Biochemist: The target is spermidine N(1)-acetyltransferase from Bacillota, and the binder is a 70-residue miniprotein.

Target sequence: MISLREIKLEDAPFMFEWMHDPDIQKGFMKKMNETEMSDVIAFCRSAAIPKIINNGSSLHYAIADAVSDEYLGTISLKNINQQNKNAEYAISLRKKAHGKGIAFNATCLLLKLAFQELGLHKVYLNVLADNQTAIRLYERCGFVYEGEFREHVLKEQEYINWKWYGILETEFFRINRETNVTDTIV

Starting binder: MSRREEVRELAVELVMRLRYKGEDDPKVEEELEKAFRRYSKSELRDLLRRLRGFGINGRNARRVERRVSA

Predicted complex (target, then binder):
């Protein structure tokens, strides 16, 4: 069982770990492995959940084991647009957390937060076309393919398509009504 | 920043360096020398507890242990 909680300073070593894991880096457009230790510490210090969510704000949560509080990854709503009521989704897990349904469960909790607590209309994401593992996850979570930008991202001297997915509030509630997902965010 | 918060942040920085760069990182040596001058035995015990909580039990953790036991 997992929970979403505020990121704390003690998460920094494990966040740095996945940022510098070459297997995880392959799925990112940005070179996360160039992030400095001081940047990760600063991020963890500033990642407190604000009481007032300004336009353009991002919310970052630790995905944690609900019993041990062990940090397993980060899940976020980025670039929250208060006028259009949408936000960008992002997730990263430690390698040890892969293949255990953790990403699916964390995503369901975040979407519940996005639609029920924040009143968002849509959550969207971008993904490299060659990241089939992530795409399968997003489709399982109910994200709907919206298109792609051809050869939009240069990565390792190869141009890769940039795929676009989204999920609407109404689609989430239809799926949730059928599945009865009721986990608590702490 | 309080002394307890300083120790907490130092512990995290040391853990990151020890896990990523190893026991011989010169910045670890530098920070430990500063810590031994600045912090009390009680504060160094807190540092050691935090390092051990992250699974840091090598040469540098033993240096802290010896300092708090002296």
């Amino acid at each position: 069982m997992i929970s979403l909680r505020e990121i704390k300073l003690e998460d920094a070593p494990f966040m740095f770990e996945w940022m510098h894991d070459p297997d995880i880096q392959k799925g990112f457009m940005k070179k996360m492995n160039e992030t400095e230790m001081s940047d990760v510490i600063a991020f963890c210090r500033s990642a407190a959940i604000p009481k007032i969510i300004n336009n353009g704000s991002s919310l970052h949560y630790a995905i944690a084991d609900a019993v041990s509080d062990e940090y397993l990854g980060t899940i976020s709503l980025k670039n929250i647009n208060q006028q259009n009521k949408n936000a960008e989704y992002a997730i990263s897990l430690r390698k040890k957390a892969h293949g255990k349904g953790i990403a699916f469960n964390a995503t369901c909790l975040l979407l519940k937060l996005a639609f029920q607590e924040l009143g968002l209309h849509k959550v969207y994401l971008n993904v490299l076309a060659d990241n089939q593992t992530a795409i399968r996850l997003y489709e399982r979570c109910g994200f709907v393919y919206e298109g792609e930008f051809r050869e939009h991202v240069l990565k390792e001297q190869e141009y890769i398509n940039w795929k676009w997915y989204g999920i609407l509030e109404t689609e989430f509630f239809r799926i949730n009504r059928e599945t009865n997902v009721t986990d608590t965010i702490v | 920043m309080s002394r307890r918060e300083e120790v907490r942040e130092l512990a995290v920085e040391l853990v990151m360096r020890l896990r990523y760069k190893g026991e011989d990182d010169p910045k670890v040596e530098e920070e430990l020398e500063k810590a031994f001058r600045r912090y009390s035995k009680s504060e160094l015990r807190d540092l050691l507890r935090r390092l051990r909580g992250f699974g840091i039990n090598g040469r540098n953790a033993r240096r802290v242990e010896r300092r708090v036991s002296a």

Where do they meet?

Structural biologist: On a largely helical patch of the target, including Leu9, Glu10, Pro13, Phe14, Phe16 and Glu17, together with Met37, Ile41 and Arg45. The binder faces it with its first helix and part of its third. None of these binders has been made or assayed, so all structures and outcomes are predictions.

Biochemist: Each design is compared with the baseline, the best so far. What does Glu13→Leu do in the binder's first helix?

Structural biologist: Predicted binding is stronger. The glutamate only grazes the target's Ile41, whereas leucine rests against it, probably a better match for that nonpolar side chain. The binder's Arg19 also loses a close approach to the like-charged target Arg94. This design becomes the baseline.

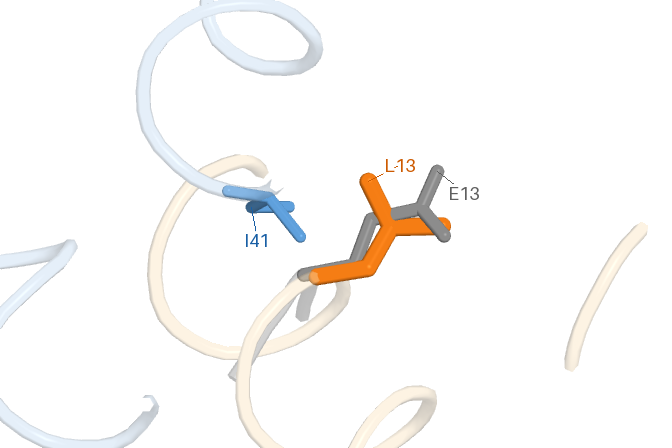
Glu13→Leu beside the target's Ile41, with the old side chain gray, the new one orange and target residues blue. Only one of the repeated predictions is pictured each time, with dashes for its possible hydrogen bonds; some don't hold up in repeat predictions, and the text doesn't count them.

Biochemist: What about Glu9→Val/Phe54→Met, in the first and third helices?

Structural biologist: The predicted effect is about neutral, so the baseline stays. Valine touches the target's Arg45 but gives up the salt bridge to it and the contact with target Leu9. The binder's Glu5 bridges to Arg45 instead, which may compensate. Methionine keeps contact with the target's Glu10 but loses Phe14, which the binder's Arg19 now touches.

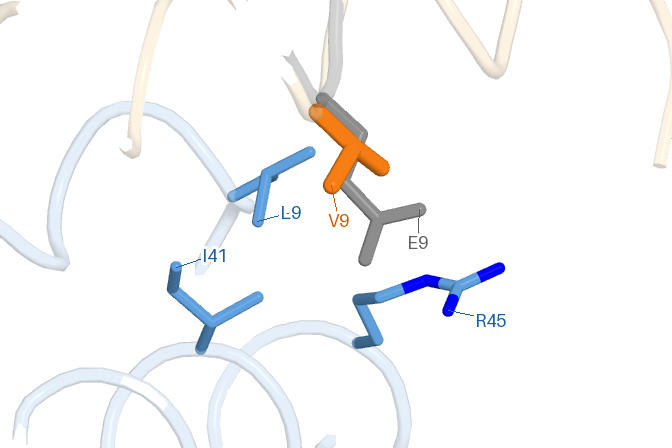
Glu9→Val with the target's Leu9, Ile41 and Arg45.

Biochemist: And Tyr20→Pro, in the first helix?

Structural biologist: It comes out far behind in the prediction. Tyrosine hydrogen-bonds to the backbone of the target's Pro13 and lies against its Phe16, Glu17 and Met37. Proline makes no lasting contact and, lacking an amide hydrogen, may also distort the helix.

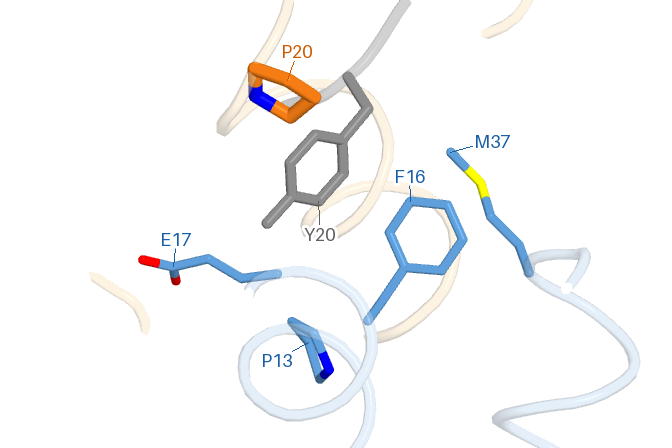
Tyr20→Pro with the target's Pro13, Phe16, Glu17 and Met37.

Biochemist: How does Glu9→His/Leu13→Asn fare?

Structural biologist: Predicted binding is much weaker. Histidine touches the target's Leu9 and Arg45 without a salt bridge. The polar asparagine hardly reaches target Ile41, and the binder's Val12 loses that residue too. Poorer coverage of Ile41 is a plausible cause, though the substitutions' effects cannot be separated.

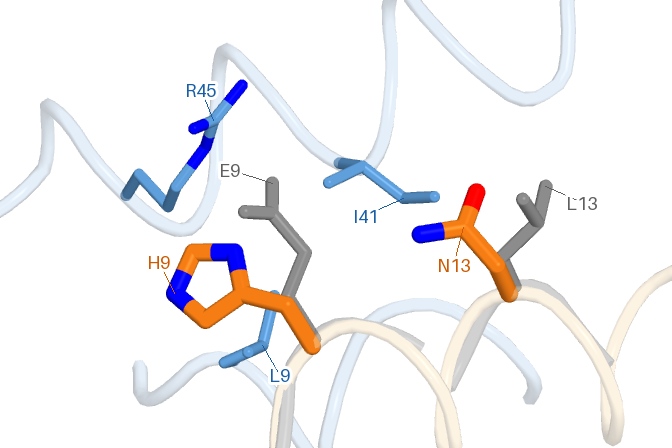
Glu9→His/Leu13→Asn with the target's Leu9, Ile41 and Arg45.

Biochemist: Take two first-helix arginines: Arg8→Ala/Arg17→Gln.

Structural biologist: The predicted effect is negative. The binder's Arg8 lies along the target's Leu9 and Glu10 and forms a salt bridge with the latter, while alanine just brushes Leu9. Glutamine keeps only a trace of Arg17's contact with target Met37. Either loss could matter.

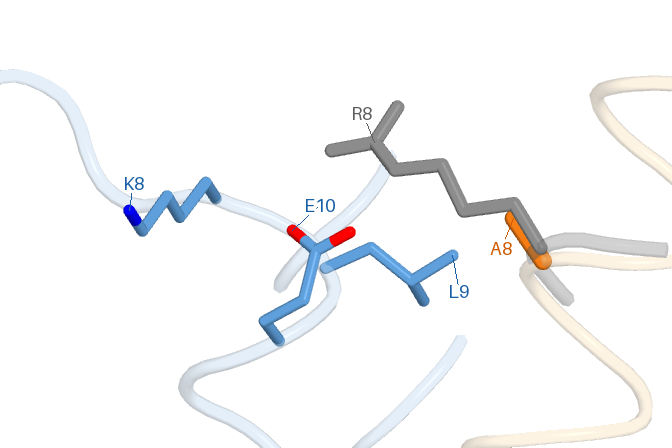
Arg8→Ala with the target's Lys8, Leu9 and Glu10.

Biochemist: What happens with Arg8→Trp/Met16→Phe?

Structural biologist: That design falls far behind in the prediction, with no reliable placement on the target. In the baseline, the binder's Met16 nestles among the target's Ala12, Pro13, Phe16, Met37 and Ile41. A rigid ring may not fit where flexible methionine does, but tryptophan also removes the charge that pairs with target Glu10.

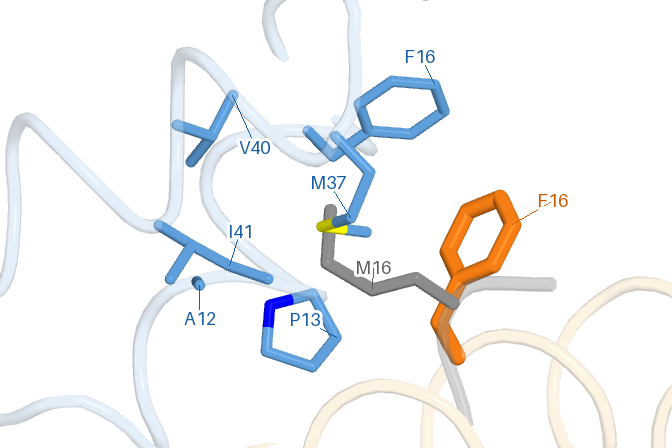
Met16→Phe with the target's Ala12, Pro13, Phe16, Met37, Val40 and Ile41.

Biochemist: And Val15→Ile/Tyr20→Val?

Structural biologist: Predicted binding is far weaker. Isoleucine touches the target's Pro13 just as Val15 does. Valine at binder position 20 retains the target's Phe16 and Met37 but loses Glu17 and the backbone hydrogen bond. Together with the proline result, that suggests tyrosine's reach and hydrogen bonding matter, although isoleucine could share the blame.

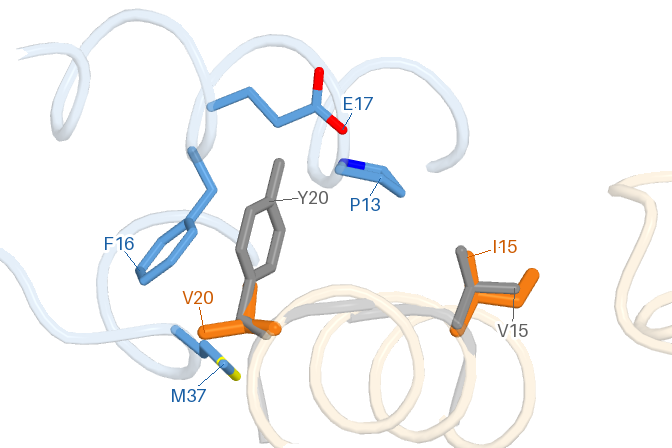
Val15→Ile/Tyr20→Val with the target's Pro13, Phe16, Glu17 and Met37.

Biochemist: What does Val12→Ile/Phe54→Tyr give?

Structural biologist: A strongly negative predicted effect. Isoleucine keeps valine's contacts with the target's Leu9, Pro13 and Ile41 and adds Glu10. Tyrosine keeps target Phe14, gains Pro13, and trades packing against Glu10 for a hydrogen bond to its backbone. These contacts don't explain the drop.

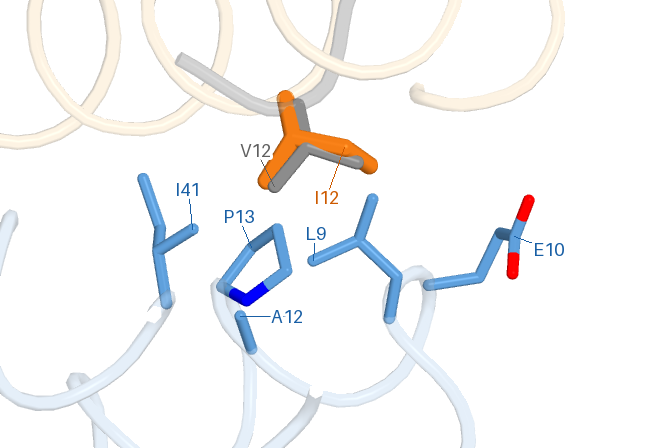
Val12→Ile with the target's Leu9, Glu10, Ala12, Pro13 and Ile41.

Biochemist: How about Arg8→Glu alone?

Structural biologist: It comes out behind in the prediction. Glutamate still touches the target's Leu9, but now sets a negative charge beside target Glu10, presumably turning attraction into repulsion. The binder's Glu9 also slips off Leu9.

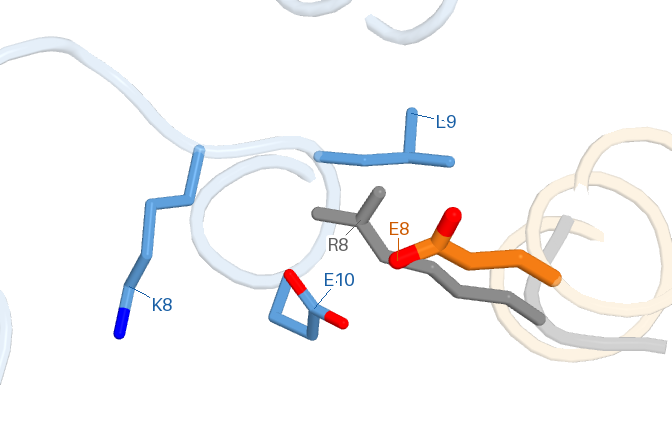
Arg8→Glu with the target's Lys8, Leu9 and Glu10.

Biochemist: And Lys21→Arg, further along that helix?

Structural biologist: Predicted binding is essentially unchanged, and the baseline stands. Lysine leans on the target's Met37, while arginine only skims it, so that contact seems to contribute little.

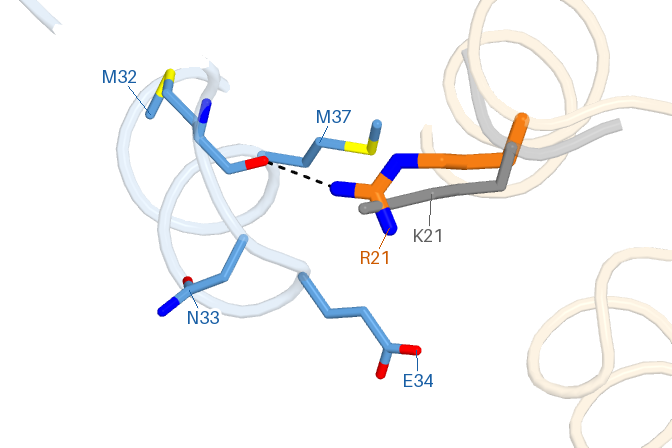
Lys21→Arg with the target's Met32, Asn33, Glu34 and Met37.

Biochemist: What about Val12→Gly?

Structural biologist: The predicted effect is large and negative, and the binder's position becomes uncertain. Glycine has no side chain to fill valine's place among the target's Leu9, Pro13 and Ile41, and it tends to destabilize helices. Both may contribute.

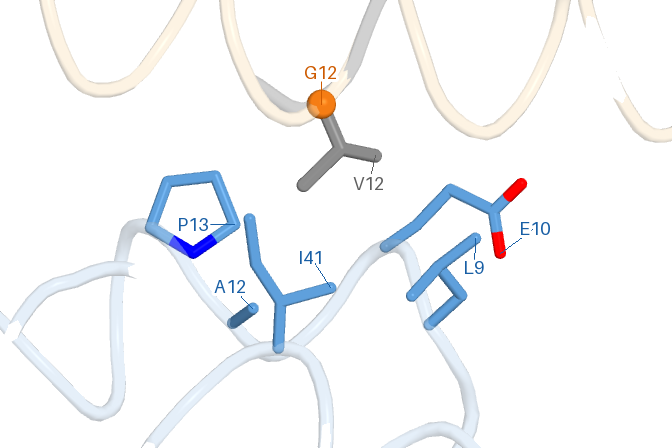
Val12→Gly laid onto the baseline's pose, with the target's Leu9, Glu10, Ala12, Pro13 and Ile41.

Biochemist: In the third helix, what does Phe54→Ala do?

Structural biologist: Predicted binding is weaker. Alanine is apparently too short to replace the ring's contacts with the target's Glu10 and Phe14. The binder's Arg19 picks up Phe14 but again nears target Arg94, and its Tyr20 gains target His20, without making up the loss.

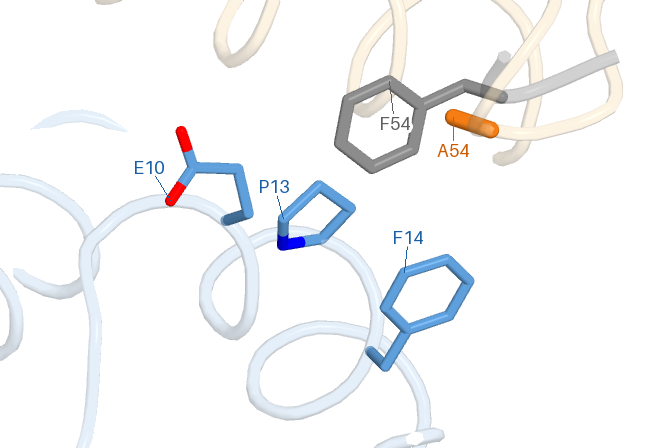
Phe54→Ala with the target's Glu10, Pro13 and Phe14.

Biochemist: And Phe54→Asn?

Structural biologist: It lands far behind in the prediction, without a dependable binding arrangement. A small polar amide is probably a poor partner for the target's Phe14, though there are no trustworthy contacts to confirm this.

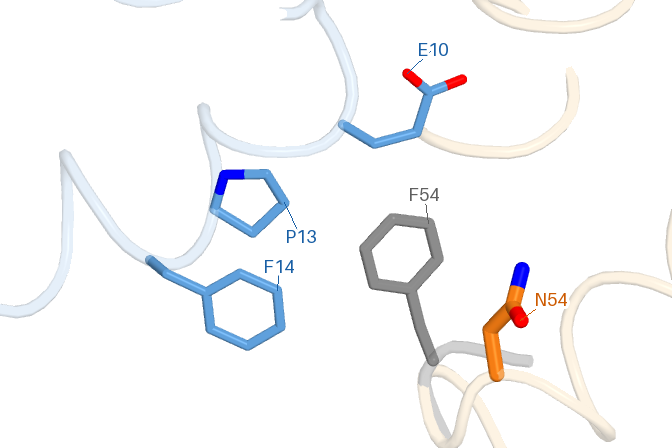
Phe54→Asn laid onto the baseline's pose, with the target's Glu10, Pro13 and Phe14.

Biochemist: How does Arg17→Trp turn out?

Structural biologist: Predicted binding is much weaker, and it is unclear where the binder sits. Arginine's flexible chain rests on the target's Met37 in the baseline. A bulky indole may not be accommodated there, but that is conjecture.

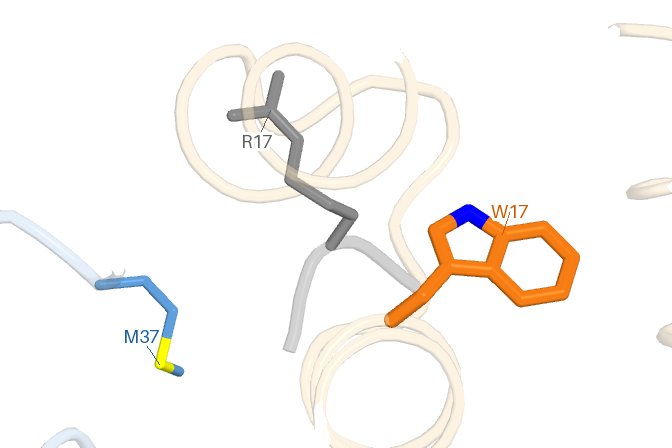
Arg17→Trp beside the target's Met37.

Biochemist: What of Arg8→Tyr/Lys21→Leu?

Structural biologist: The predicted effect is sharply negative. Tyrosine keeps contact with the target's Leu9 and Glu10 and hydrogen-bonds to both the side chain and backbone of Glu10. Yet that glutamate loses its salt bridges to the binder's Arg8 and Arg50, and leucine lets go of target Met37. Hydrogen bonds may be a poor exchange for charge pairing, although the leucine could also be responsible.

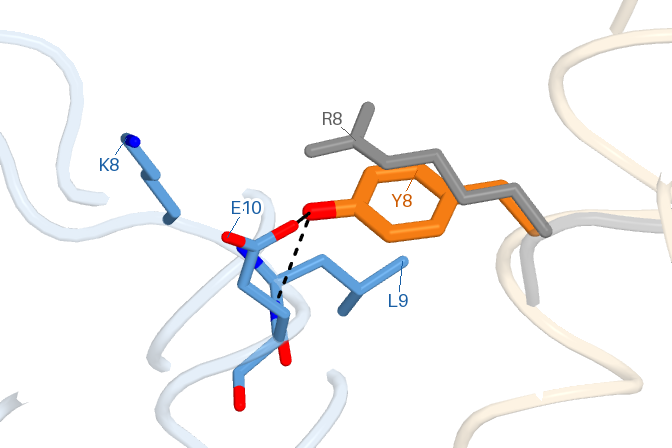
Arg8→Tyr with the target's Lys8, Leu9 and Glu10.

Biochemist: And Phe54→Trp?

Structural biologist: It comes out behind in the prediction. Tryptophan retains the target's Glu10 and Phe14 and adds Pro13, so lost contacts are not the explanation. Perhaps the larger ring fits less comfortably.

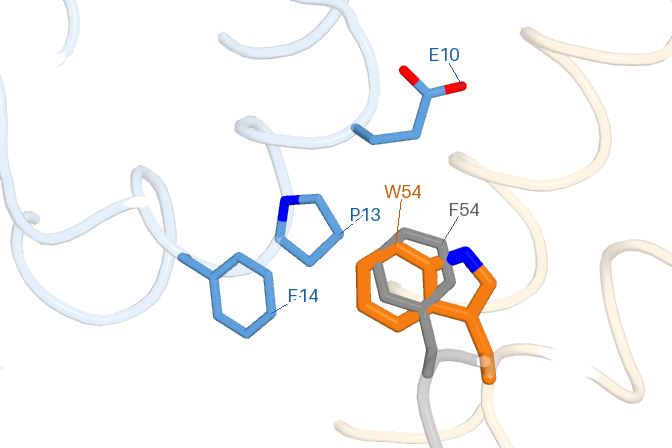
Phe54→Trp with the target's Glu10, Pro13 and Phe14.

Biochemist: What does Val12→Ile/Arg19→Tyr do?

Structural biologist: Predicted binding is stronger, making this the new baseline. Isoleucine again adds the target's Glu10 to valine's contacts. Tyrosine gives up arginine's salt bridge with target Glu17 and settles against Pro13, while the binder's Glu9 gains packing against target Arg45. Fuller nonpolar coverage may explain the gain, though neither substitution can be credited alone. Since isoleucine is compatible with improvement here, Phe54→Tyr looks the likelier cause of the earlier pair's drop.

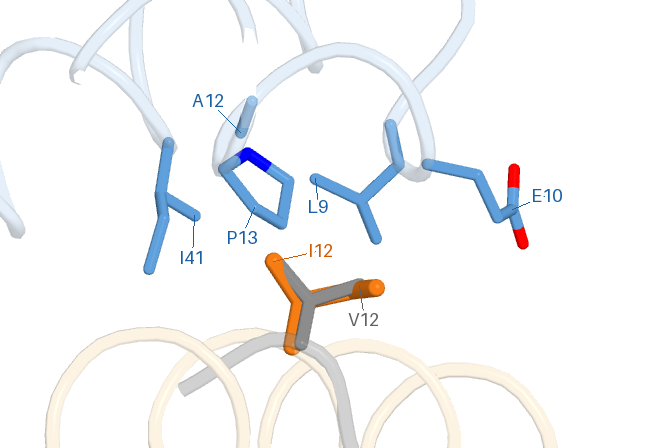
Val12→Ile with the target's Leu9, Glu10, Ala12, Pro13 and Ile41.

Biochemist: Which design is best overall?

Structural biologist: The one carrying Val12→Ile/Glu13→Leu/Arg19→Tyr. It comes out ahead of the starting binder in the prediction, with a confidently modelled interface.

Its sequence: MSRREEVRELAILLVMRLYYKGEDDPKVEEELEKAFRRYSKSELRDLLRRLRGFGINGRNARRVERRVSA

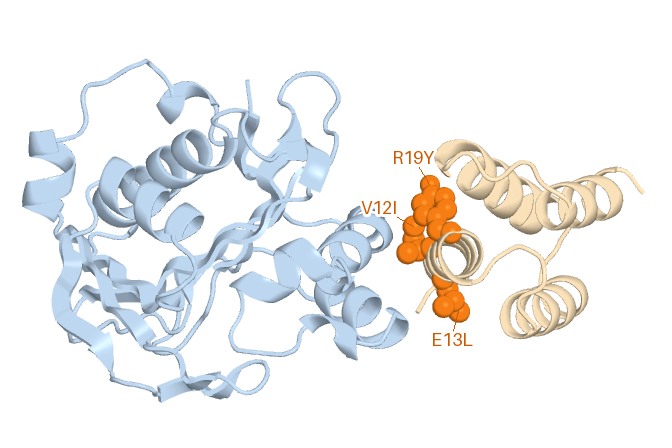
The whole final complex, with the target pale blue, the binder pale orange and side chains that differ from the start as orange spheres.

Biochemist: So what does this target want from a binder?

Structural biologist: The predictions favor a nonpolar helical face over the target's Leu9, Pro13, Phe16, Met37 and Ile41. On the binder, that means a branched hydrophobic residue at 12, leucine at 13 and Met16 in the middle, with Tyr20 supplying both packing and a backbone hydrogen bond. Tyr19 is favored in combination with Ile12.

Around that face, they favor a positive charge at binder position 8, joining Arg50 at the target's Glu10. Binder position 54 suits a nonpolar side chain of about phenylalanine's size, with methionine tolerated in one paired design. Lysine and arginine serve about equally at 21.

In the binder, the predictions argue against a negative charge at 8, glycine at 12, tryptophan at 17, proline at 20, and alanine, asparagine or tryptophan at 54. Asparagine at 13, phenylalanine at 16, valine at 20 and tyrosine at 54 are also suspect, though each appears only alongside another substitution.